# Designing a minibinder for biotin carboxyl carrier protein

The target is the biotin carboxyl carrier protein of acetyl-CoA carboxylase from Planctomycetota.

Target sequence: MDLIEKVKNLILLMNENGLAEMEVEEESTKIRLKRNSQDAIQTSIHLPDVKSSLPESPTQYLTSQSESNISEVVAPMVGTFYTSAPGAEPYVAVGDEVGEETVVCIIEAMKIMNEVKAETKGKIVEILVENGTAVEYGQPLFSVEASEE

Starting sequence of the 90-residue minibinder: SSYAEVKRLVAELPEEYRELYEEIYEILKRGEPTEEALERIMERFKGFEDYESIDLIFKILAKQPELQESEENRNFVFRIWLFYEDLKNQ

Structure prediction before any mutation:
């Protein structure tokens, strides 16, 4: 069985059973899988304590996080997300290259437009928020594939 | 050219909407986006209900150098736009 195929099966098993960490060791190969955040334990299903899980993150995509070069542009403040200035074209689209100083969106707070910069170099892979929707501090806005070369 | 496109788009506006656009543009051109000017423009918007023409005003404004070169002018237009969006949704 191919190594990649083994890893995929382990990920599926981990997700199905709600495991936070799994390790498999063969003679010369060690595979250790761990959930992607320090808060993996807070999603433990076996605990009878269910009172604390309020704003659930969009967790469906956490299990596909096998790429090492993906970073996120996050909201620096609470407000309303806009893809463009009034009457203008969107600042960025999927597939566009960005640099650290590239403006990627506006967050409106208290009627002030706040331009948000990417603060990373790479290519926009996905726009995670719809135009005109409210966002929270630290909420992912864009996925960016970092340029290694 | 982008100047020719702006001239064409302005000509497409109904006369009342063209006058509104020109009033906003003169404020930006003079560099005087004061609170008094903002209140005056917002009051003018209350009588305007053709949202396609208002969208066109913003499209034309976005192409103007006076907007592109001045954060103060961009905020002025943004505040007008927020007011307009509130009117649409009431």
């Amino acid at each position: 069985m191919d190594l990649i195929e083994k890893v995929k099966n382990l990920i599926l098993l981990m997700n199905e059973n709600g495991l936070a960490e799994m390790e498999v060791e063969e003679e010369s190969t060690k595979i250790r899988l761990k959930r992607n955040s320090q808060d993996a334990i807070q999603t433990s299903i076996h605990l009878p304590d269910v009172k604390s899980s309020l704003p659930e993150s969009p967790t469906q995509y956490l299990t596909s996080q096998s790429e090492s070069n993906i970073s996120e542009v996050v909201a620096p403040m609470v407000g309303t997300f806009y893809t463009s200035a009034p009457g203008a074209e969107p600042y960025v689209a999927v597939g566009d290259e960005v640099g650290e100083e590239t403006v990627v969106c506006i967050i409106e707070a208290m009627k002030i437009m706040n331009e948000v910069k990417a603060e990373t170099k790479g290519k926009i892979v996905e726009i995670l928020v719809e135009n005109g929707t409210a966002v929270e501090y630290g909420q992912p806005l864009f996925s960016v594939e970092a340029s290694e070369e | 050219s982008s100047y020719a496109e702006v001239k064409r788009l302005v000509a497409e506006l109904p006369e009342e909407y063209r006058e509104l656009y020109e009033e906003i543009y003169e404020i930006l051109k003079r560099g005087e986006p004061t609170e008094e000017a903002l209140e005056r423009i917002m009051e003018r918007f209350k009588g305007f209900e053709d949202y396609e023409s208002i969208d066109l005003i913003f499209k034309i404004l976005a192409k103007q150098p006076e907007l592109q070169e001045s954060e103060e002018n961009r905020n002025f237009v943004f505040r007008i736009w927020l007011f307009y969006e509130d009117l649409k949704n009431q």

All structures and mutation effects described here come from computation, not from laboratory measurement.

## Variant 1

Problem: The starting binder receives K to E at position 7, P to V at 33, E to Q at 71 and E to Q at 85. What happens?

Solution: The modelled interface improves, and this variant becomes the incumbent, the design on which further mutations are made. Of the new residues, only Q71 in helix 6 reaches the target, grazing its M113. Elsewhere, binder N75, V77 and R79 gain packing against target I112, P86 and K111, respectively. Helix 6 may be settling more closely, but no single mutation can be credited.

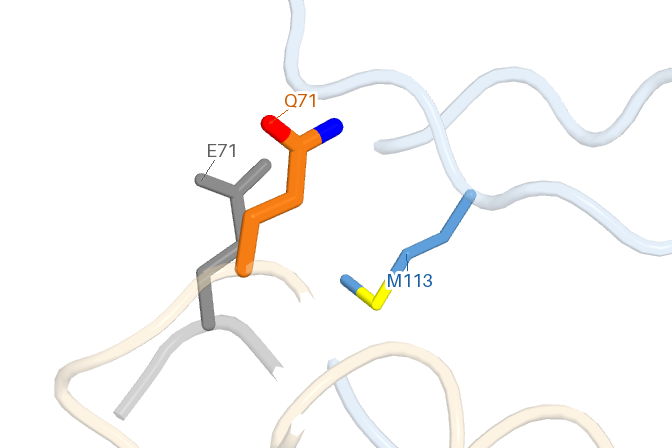
E to Q at binder position 71 beside target M113, with the old side chain gray, the new one orange and the target blue. Here and below, any dashes link polar atoms that lie close in one sampled model; the description keeps to bonds found in a majority of the models.

## Variant 2

Problem: What does L to M at position 82, in binder helix 6, do?

Solution: Predicted affinity falls, so leucine stays. Both side chains rest against target E108 and K111, and the contacts alone do not explain the difference. Perhaps the more flexible methionine costs more to hold in place.

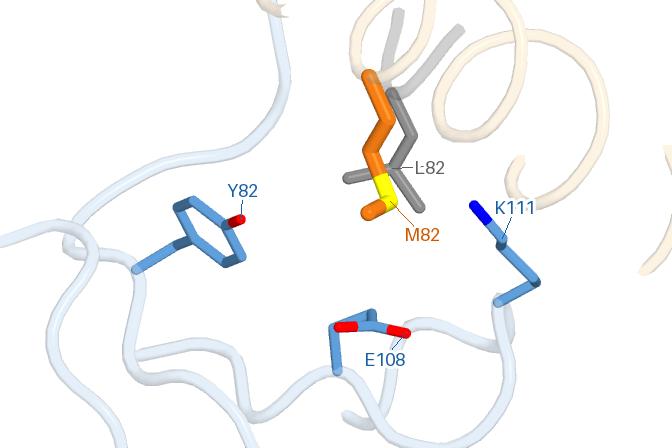
L to M at binder position 82, with target Y82, E108 and K111.

## Variant 3

Problem: Take K to E at binder position 59, A to R at 62, V to I at 77 and R to H at 79. How does the combination fare?

Solution: The predicted effect is strongly negative, and the incumbent stands. In its helix 4, K59 brushes target G87 and A62 nestles against target G87 and A88; in helix 6, V77 and R79 meet target P86 and K111. The variant cannot be placed reliably. Arginine may be too bulky for alanine's space, though the other mutations could also be responsible.

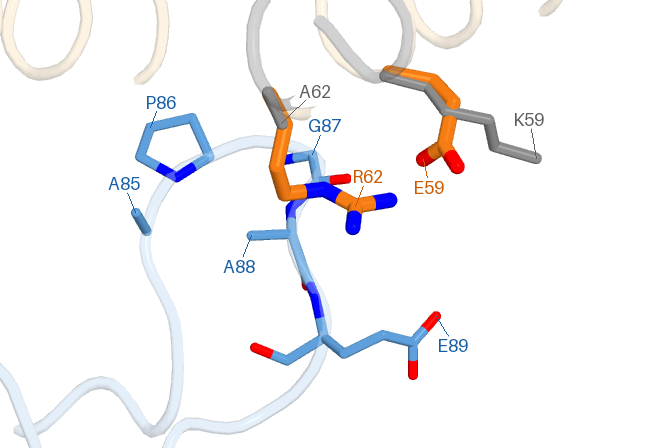
A to R at binder position 62 and K to E at 59, overlaid on the earlier pose beside target A85 through E89.

## Variant 4

Problem: Suppose the binder mutation is L to D at position 82. Which way does the prediction move?

Solution: The modelled interface deteriorates sharply, and L82 is retained. Its packing against target E108 and K111 gives way to an uncertain binding arrangement. Although those target residues have charged tips, their hydrocarbon stems can accommodate leucine. Aspartate probably covers them poorly and may repel the glutamate.

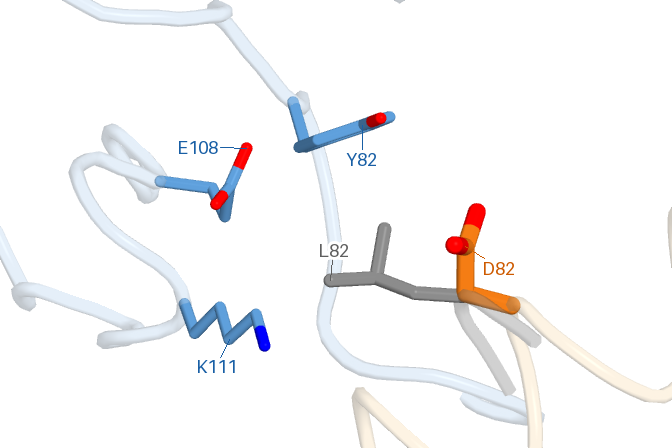
L to D at binder position 82, with target Y82, E108 and K111.

## Variant 5

Problem: What follows from R to L at position 74, in binder helix 6?

Solution: Predicted affinity falls steeply, so arginine remains. Binder R74 lies against target M113 and forms a salt bridge with target E115; with leucine, no dependable pose emerges. Leucine offers a nonpolar surface but lacks the reach and positive charge that this site appears to favor.

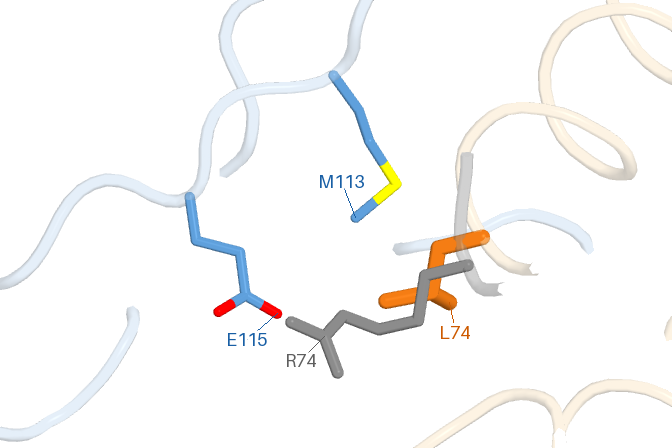
R to L at binder position 74, with target M113 and E115.

## Variant 6

Problem: One residue along, how does the binder respond to N to V at position 75?

Solution: The predicted effect is large and negative, and the mutation is dropped. Binder N75 hydrogen-bonds to the backbone of target K111 and M113 while resting against target I112. Valine keeps no lasting contact. Its side chain cannot form hydrogen bonds, which likely leaves this stretch of target backbone without a partner.

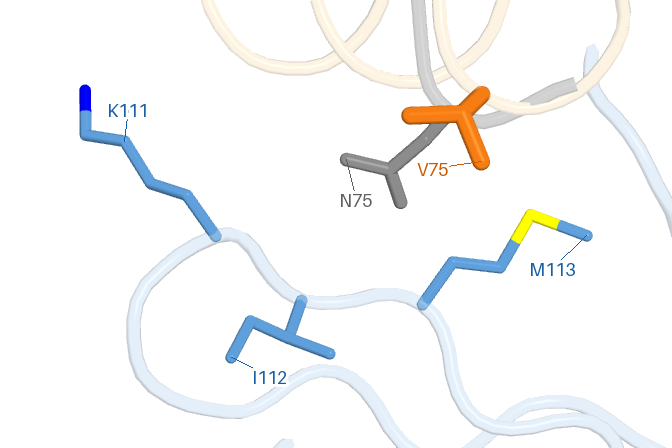
N to V at binder position 75, with target K111, I112 and M113.

## Variant 7

Problem: And what about N to Q at binder position 75?

Solution: Predicted affinity rises, making this the new incumbent. Glutamine keeps the hydrogen bond to the target's M113 backbone and packs against that residue, giving up the links to target K111 and I112. Binder V77 and R79 also lose their packing on target P86 and K111. The longer side chain may present its amide at a better angle, suggesting that the quality of a contact can outweigh losses elsewhere.

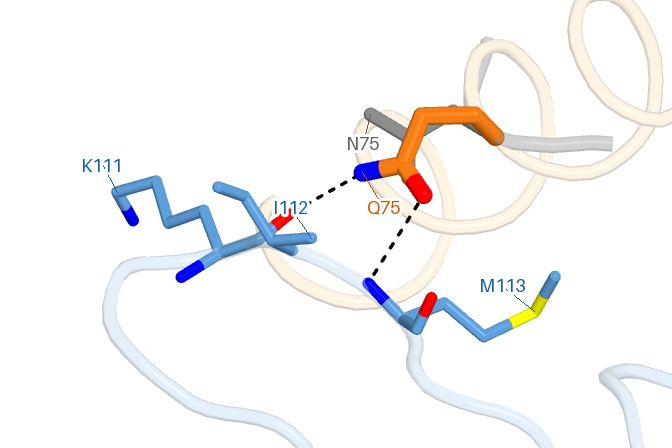
N to Q at binder position 75, with the old binder overlaid on the new pose near target K111, I112 and M113.

## Variant 8

Problem: Consider W to L at position 81, in binder helix 6. What would you expect?

Solution: The modelled interface deteriorates badly, and tryptophan is kept. Binder W81 lies against target Y82 and P86, whereas the leucine variant finds no convincing placement. Tyrosine and proline rings pair well with a broad aromatic face, which the smaller leucine presumably cannot replace.

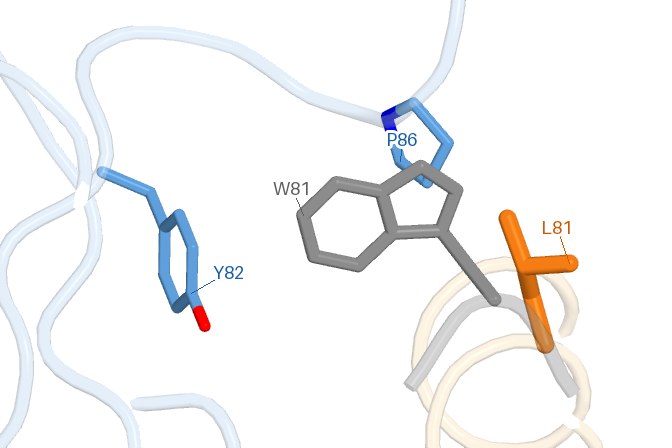
W to L at binder position 81, with target Y82 and P86.

## Variant 9

Problem: The binder takes K to P at position 59, A to V at 62, R to G at 74 and L to N at 82. What is the result?

Solution: Predicted affinity falls far below that of the incumbent, which stays. The binding geometry becomes uncertain. Glycine removes the salt bridge to target E115, asparagine replaces the nonpolar packing on target E108 and K111, and valine adds bulk beside target G87 and A88. Proline and glycine also tend to destabilize helices. These possible causes cannot be separated here.

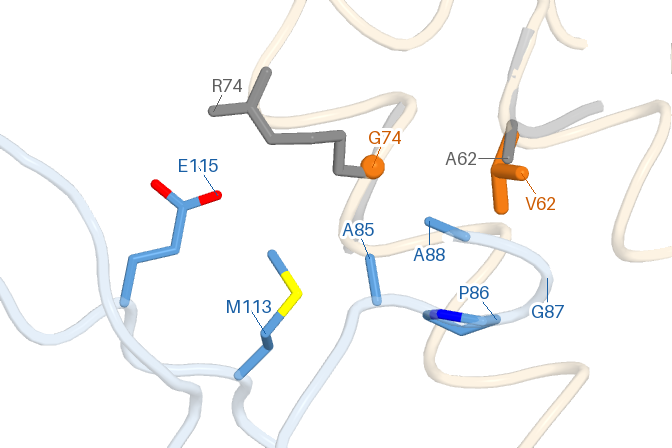
A to V at binder position 62 and R to G at 74, overlaid on the earlier pose with target A85 through A88, M113 and E115.

## Variant 10

Problem: How does Q to F at binder position 75 compare with the incumbent?

Solution: The predicted effect is heavily negative, so Q75 carries on. Glutamine touches target M113 and hydrogen-bonds to its backbone; with phenylalanine, the binder has no trustworthy pose. Together with the valine result, this suggests that the position needs a hydrogen-bonding side chain.

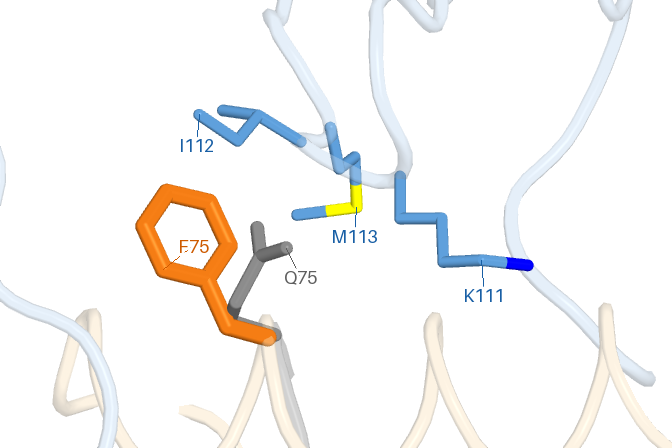
Q to F at binder position 75, overlaid on the earlier pose beside target K111, I112 and M113.

## Variant 11

Problem: What comes of combining E to K at binder position 7, Q to Y at 68, R to K at 74 and F to W at 78?

Solution: The modelled interface deteriorates, and none of these is kept. Binder K74 preserves the salt bridge to target E115 and adds packing on target M113. Binder W78, like F78, meets target Y82, P86, I106, E108 and M113, and binder V77 regains target P86. Positions 7 and 68 make no persistent contact before or after. The contacts offer no clear explanation for the decline.

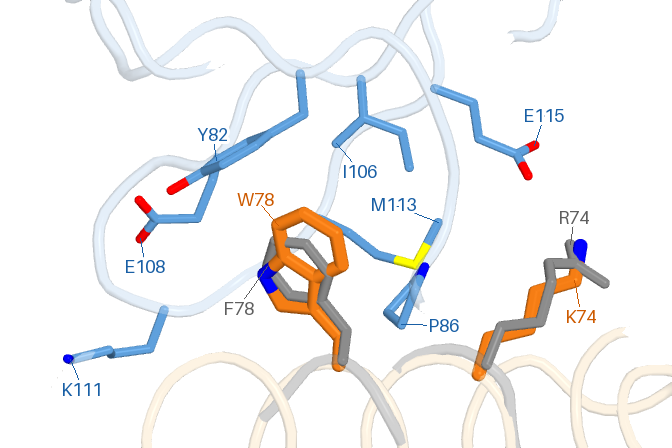
F to W at binder position 78 and R to K at 74, with target residues including Y82, I106, M113 and E115.

## Variant 12

Problem: What is the effect of F to R at binder position 78, on its own?

Solution: Predicted affinity falls drastically, leaving the incumbent in place. Binder F78 sits among target Y82, P86, I106, E108 and M113. Arginine holds none of these contacts, and the binder adopts a different pose. Despite the nearby glutamate, this largely nonpolar patch seems ill suited to a charged side chain.

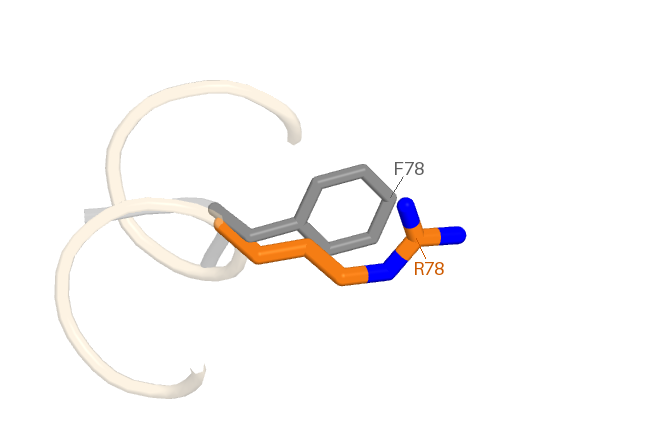
F to R at binder position 78, with the old binder overlaid on the new pose and no target residue near enough to draw.

## Variant 13

Problem: Turning to binder helix 3, what does E to H at position 35 do?

Solution: The predicted effect is about neutral, and the incumbent keeps E35. Neither side chain engages the target consistently, which plausibly explains why the change in charge matters so little.

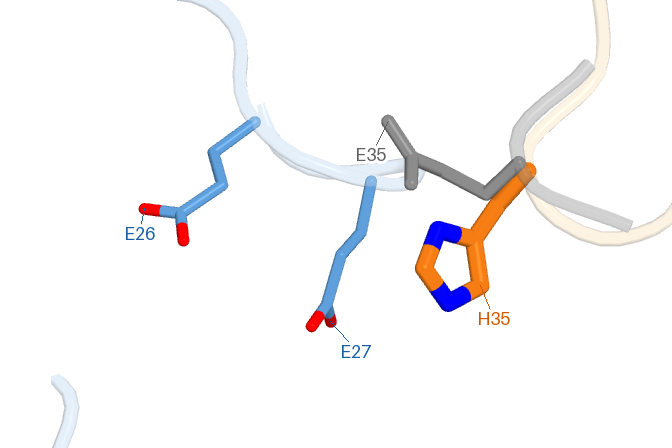
E to H at binder position 35, with target E26 and E27.

## Variant 14

Problem: Back in binder helix 6, how does Y to H at position 84 fare?

Solution: The modelled interface improves, and H84 joins the incumbent. Neither tyrosine nor histidine has a sustained target contact, but binder V77 again packs against target P86. An indirect adjustment of the helix is possible. That contact is an incomplete explanation, however, since it also returns in variant 11.

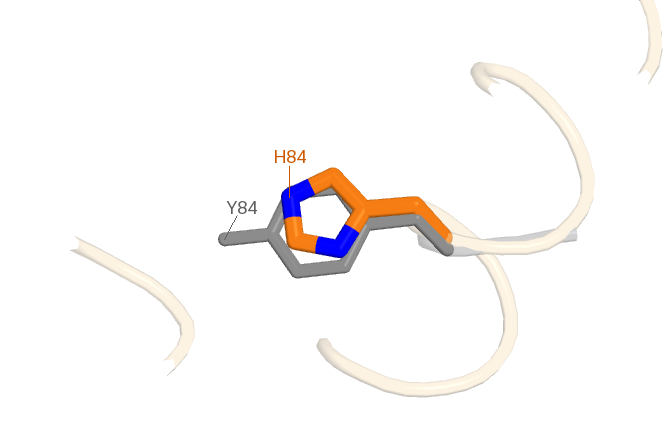
Y to H at binder position 84, with no target residue near enough to draw.

## Variant 15

Problem: Binder helix 6 receives V to Y at position 77, F to H at 78, W to L at 81 and L to H at 82. What happens?

Solution: The predicted effect is severely negative, and the set is discarded. The pose changes, and the mutated positions all lose their hold on the patch around target Y82, P86 and E108. Reshaping this nonpolar helix face probably spoils the fit. The mutation at 81 is already damaging alone; the others' shares are unknown.

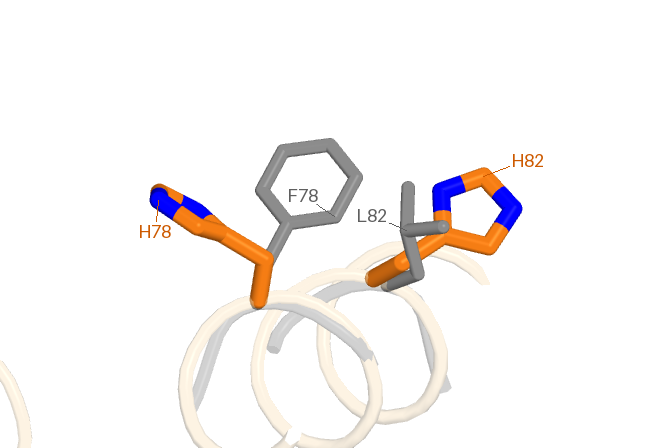
F to H at binder position 78 and L to H at 82, with the old binder overlaid on the new pose and no target residue within drawing range.

## Variant 16

Problem: Try K to H at binder position 59, R to K at 74, F to Y at 78 and W to Y at 81. Where does predicted affinity go?

Solution: Predicted affinity falls a long way, and the incumbent holds. Binder H59 gains a hydrogen bond to the backbone of target G87, and binder K74 keeps arginine's partners. However, binder Y78 loses target Y82 and I106, and binder Y81 also loses target Y82. The reduced packing may be responsible, hinting that aromatic residues are not interchangeable here, although no mutation is isolated.

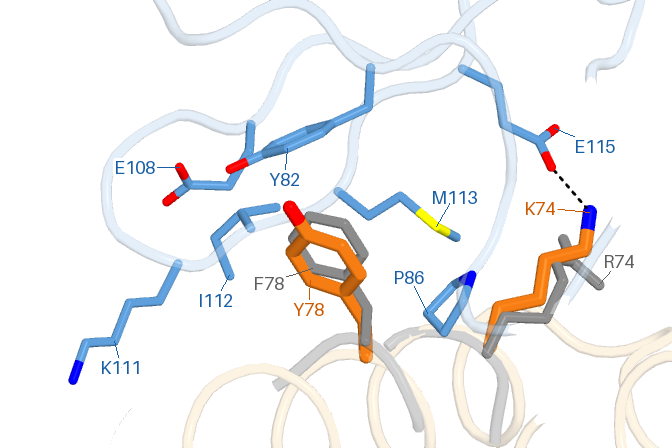
F to Y at binder position 78 and R to K at 74, with target residues including Y82, P86, M113 and E115.

## Variant 17

Problem: What do F to W at binder position 58, R to F at 74, F to A at 78 and W to F at 81 produce together?

Solution: The modelled interface deteriorates greatly, so the incumbent is unchanged. Binder position 58 loses its contact with target P86, and the binder moves to another surface. Its F74 meets target L3, V7 and I31, its A78 grazes target V7, and its F81 meets target K8 and I11. Losing both the salt bridge and the ring at 78 may undermine the original site.

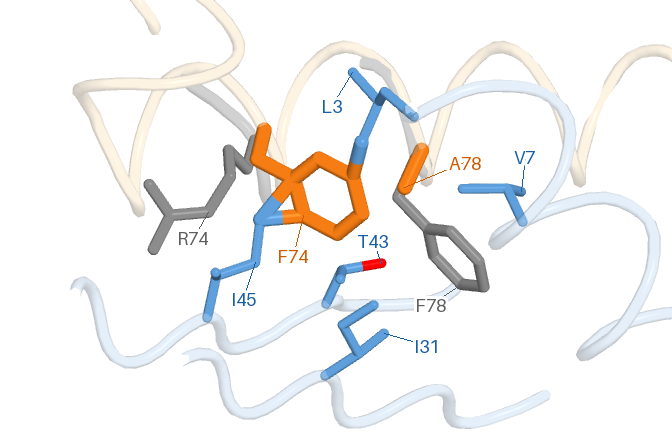
F to A at binder position 78 and R to F at 74, with the old binder overlaid on the new pose near target L3, V7 and I31.

## Variant 18

Problem: How does the binder fare with F to H at position 58, Q to F at 75, W to M at 81 and L to W at 82?

Solution: The predicted effect is very negative, and the incumbent remains. No reliable complex emerges. Phenylalanine at 75, already harmful alone, cannot hydrogen-bond to the backbone of target M113. The other mutations may further disturb packing against target Y82, P86, E108 and K111.

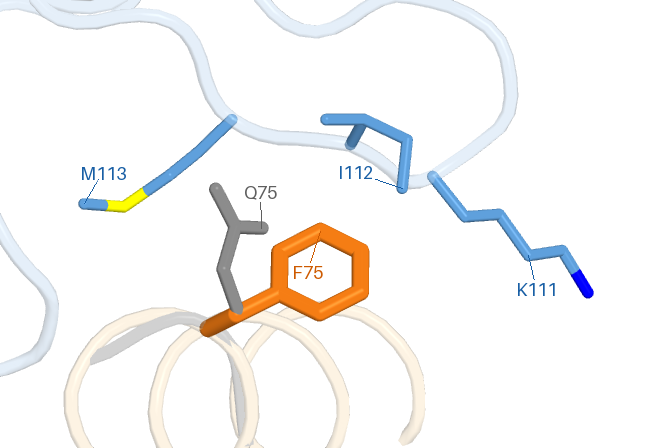
Q to F at binder position 75, with this variant overlaid on the earlier pose beside target K111, I112 and M113.

## What the target wants from a binder

The best design overall is variant 14: SSYAEVERLVAELPEEYRELYEEIYEILKRGEVTEEALERIMERFKGFEDYESIDLIFKILAKQPELQESQENRQFVFRIWLFHQDLKNQ

It carries K to E at position 7, P to V at 33, E to Q at 71, N to Q at 75, Y to H at 84 and E to Q at 85. Its interface is confidently modelled, and its predicted affinity is far above the starting design's.

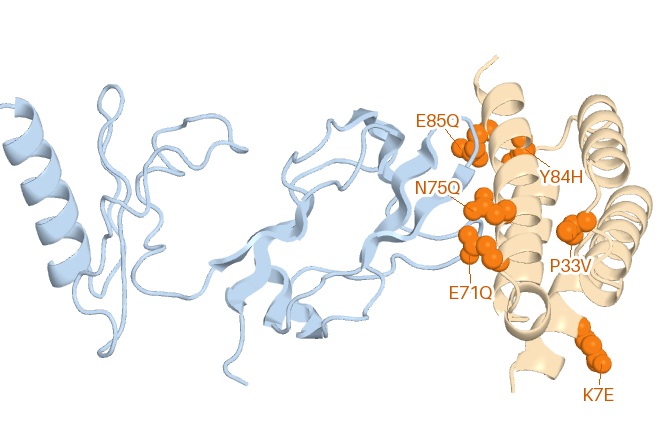
The final complex, with the target pale blue, the binder pale orange and side chains that differ from the start as orange spheres.

The predictions favor a helix with a nonpolar face and specific polar partners beside it. Binder F78 covers target Y82, P86, I106, E108 and M113, binder W81 adds a broad ring against target Y82 and P86, and binder L82 lies along target E108 and K111. Binder F58, A62 and V77 pack around the target's P86 to A88 loop, where a small residue at 62 seems prudent.

On the polar side, they favor a long, positive side chain at binder position 74 for target E115, and an amide at 75, preferably glutamine, for the backbone of target M113. They disfavor leucine at binder position 74 or 81, nonpolar residues at 75, arginine at 78, and aspartate or, less severely, methionine at 82. Positions outside the contact surface, such as 84, can still improve the modelled interface.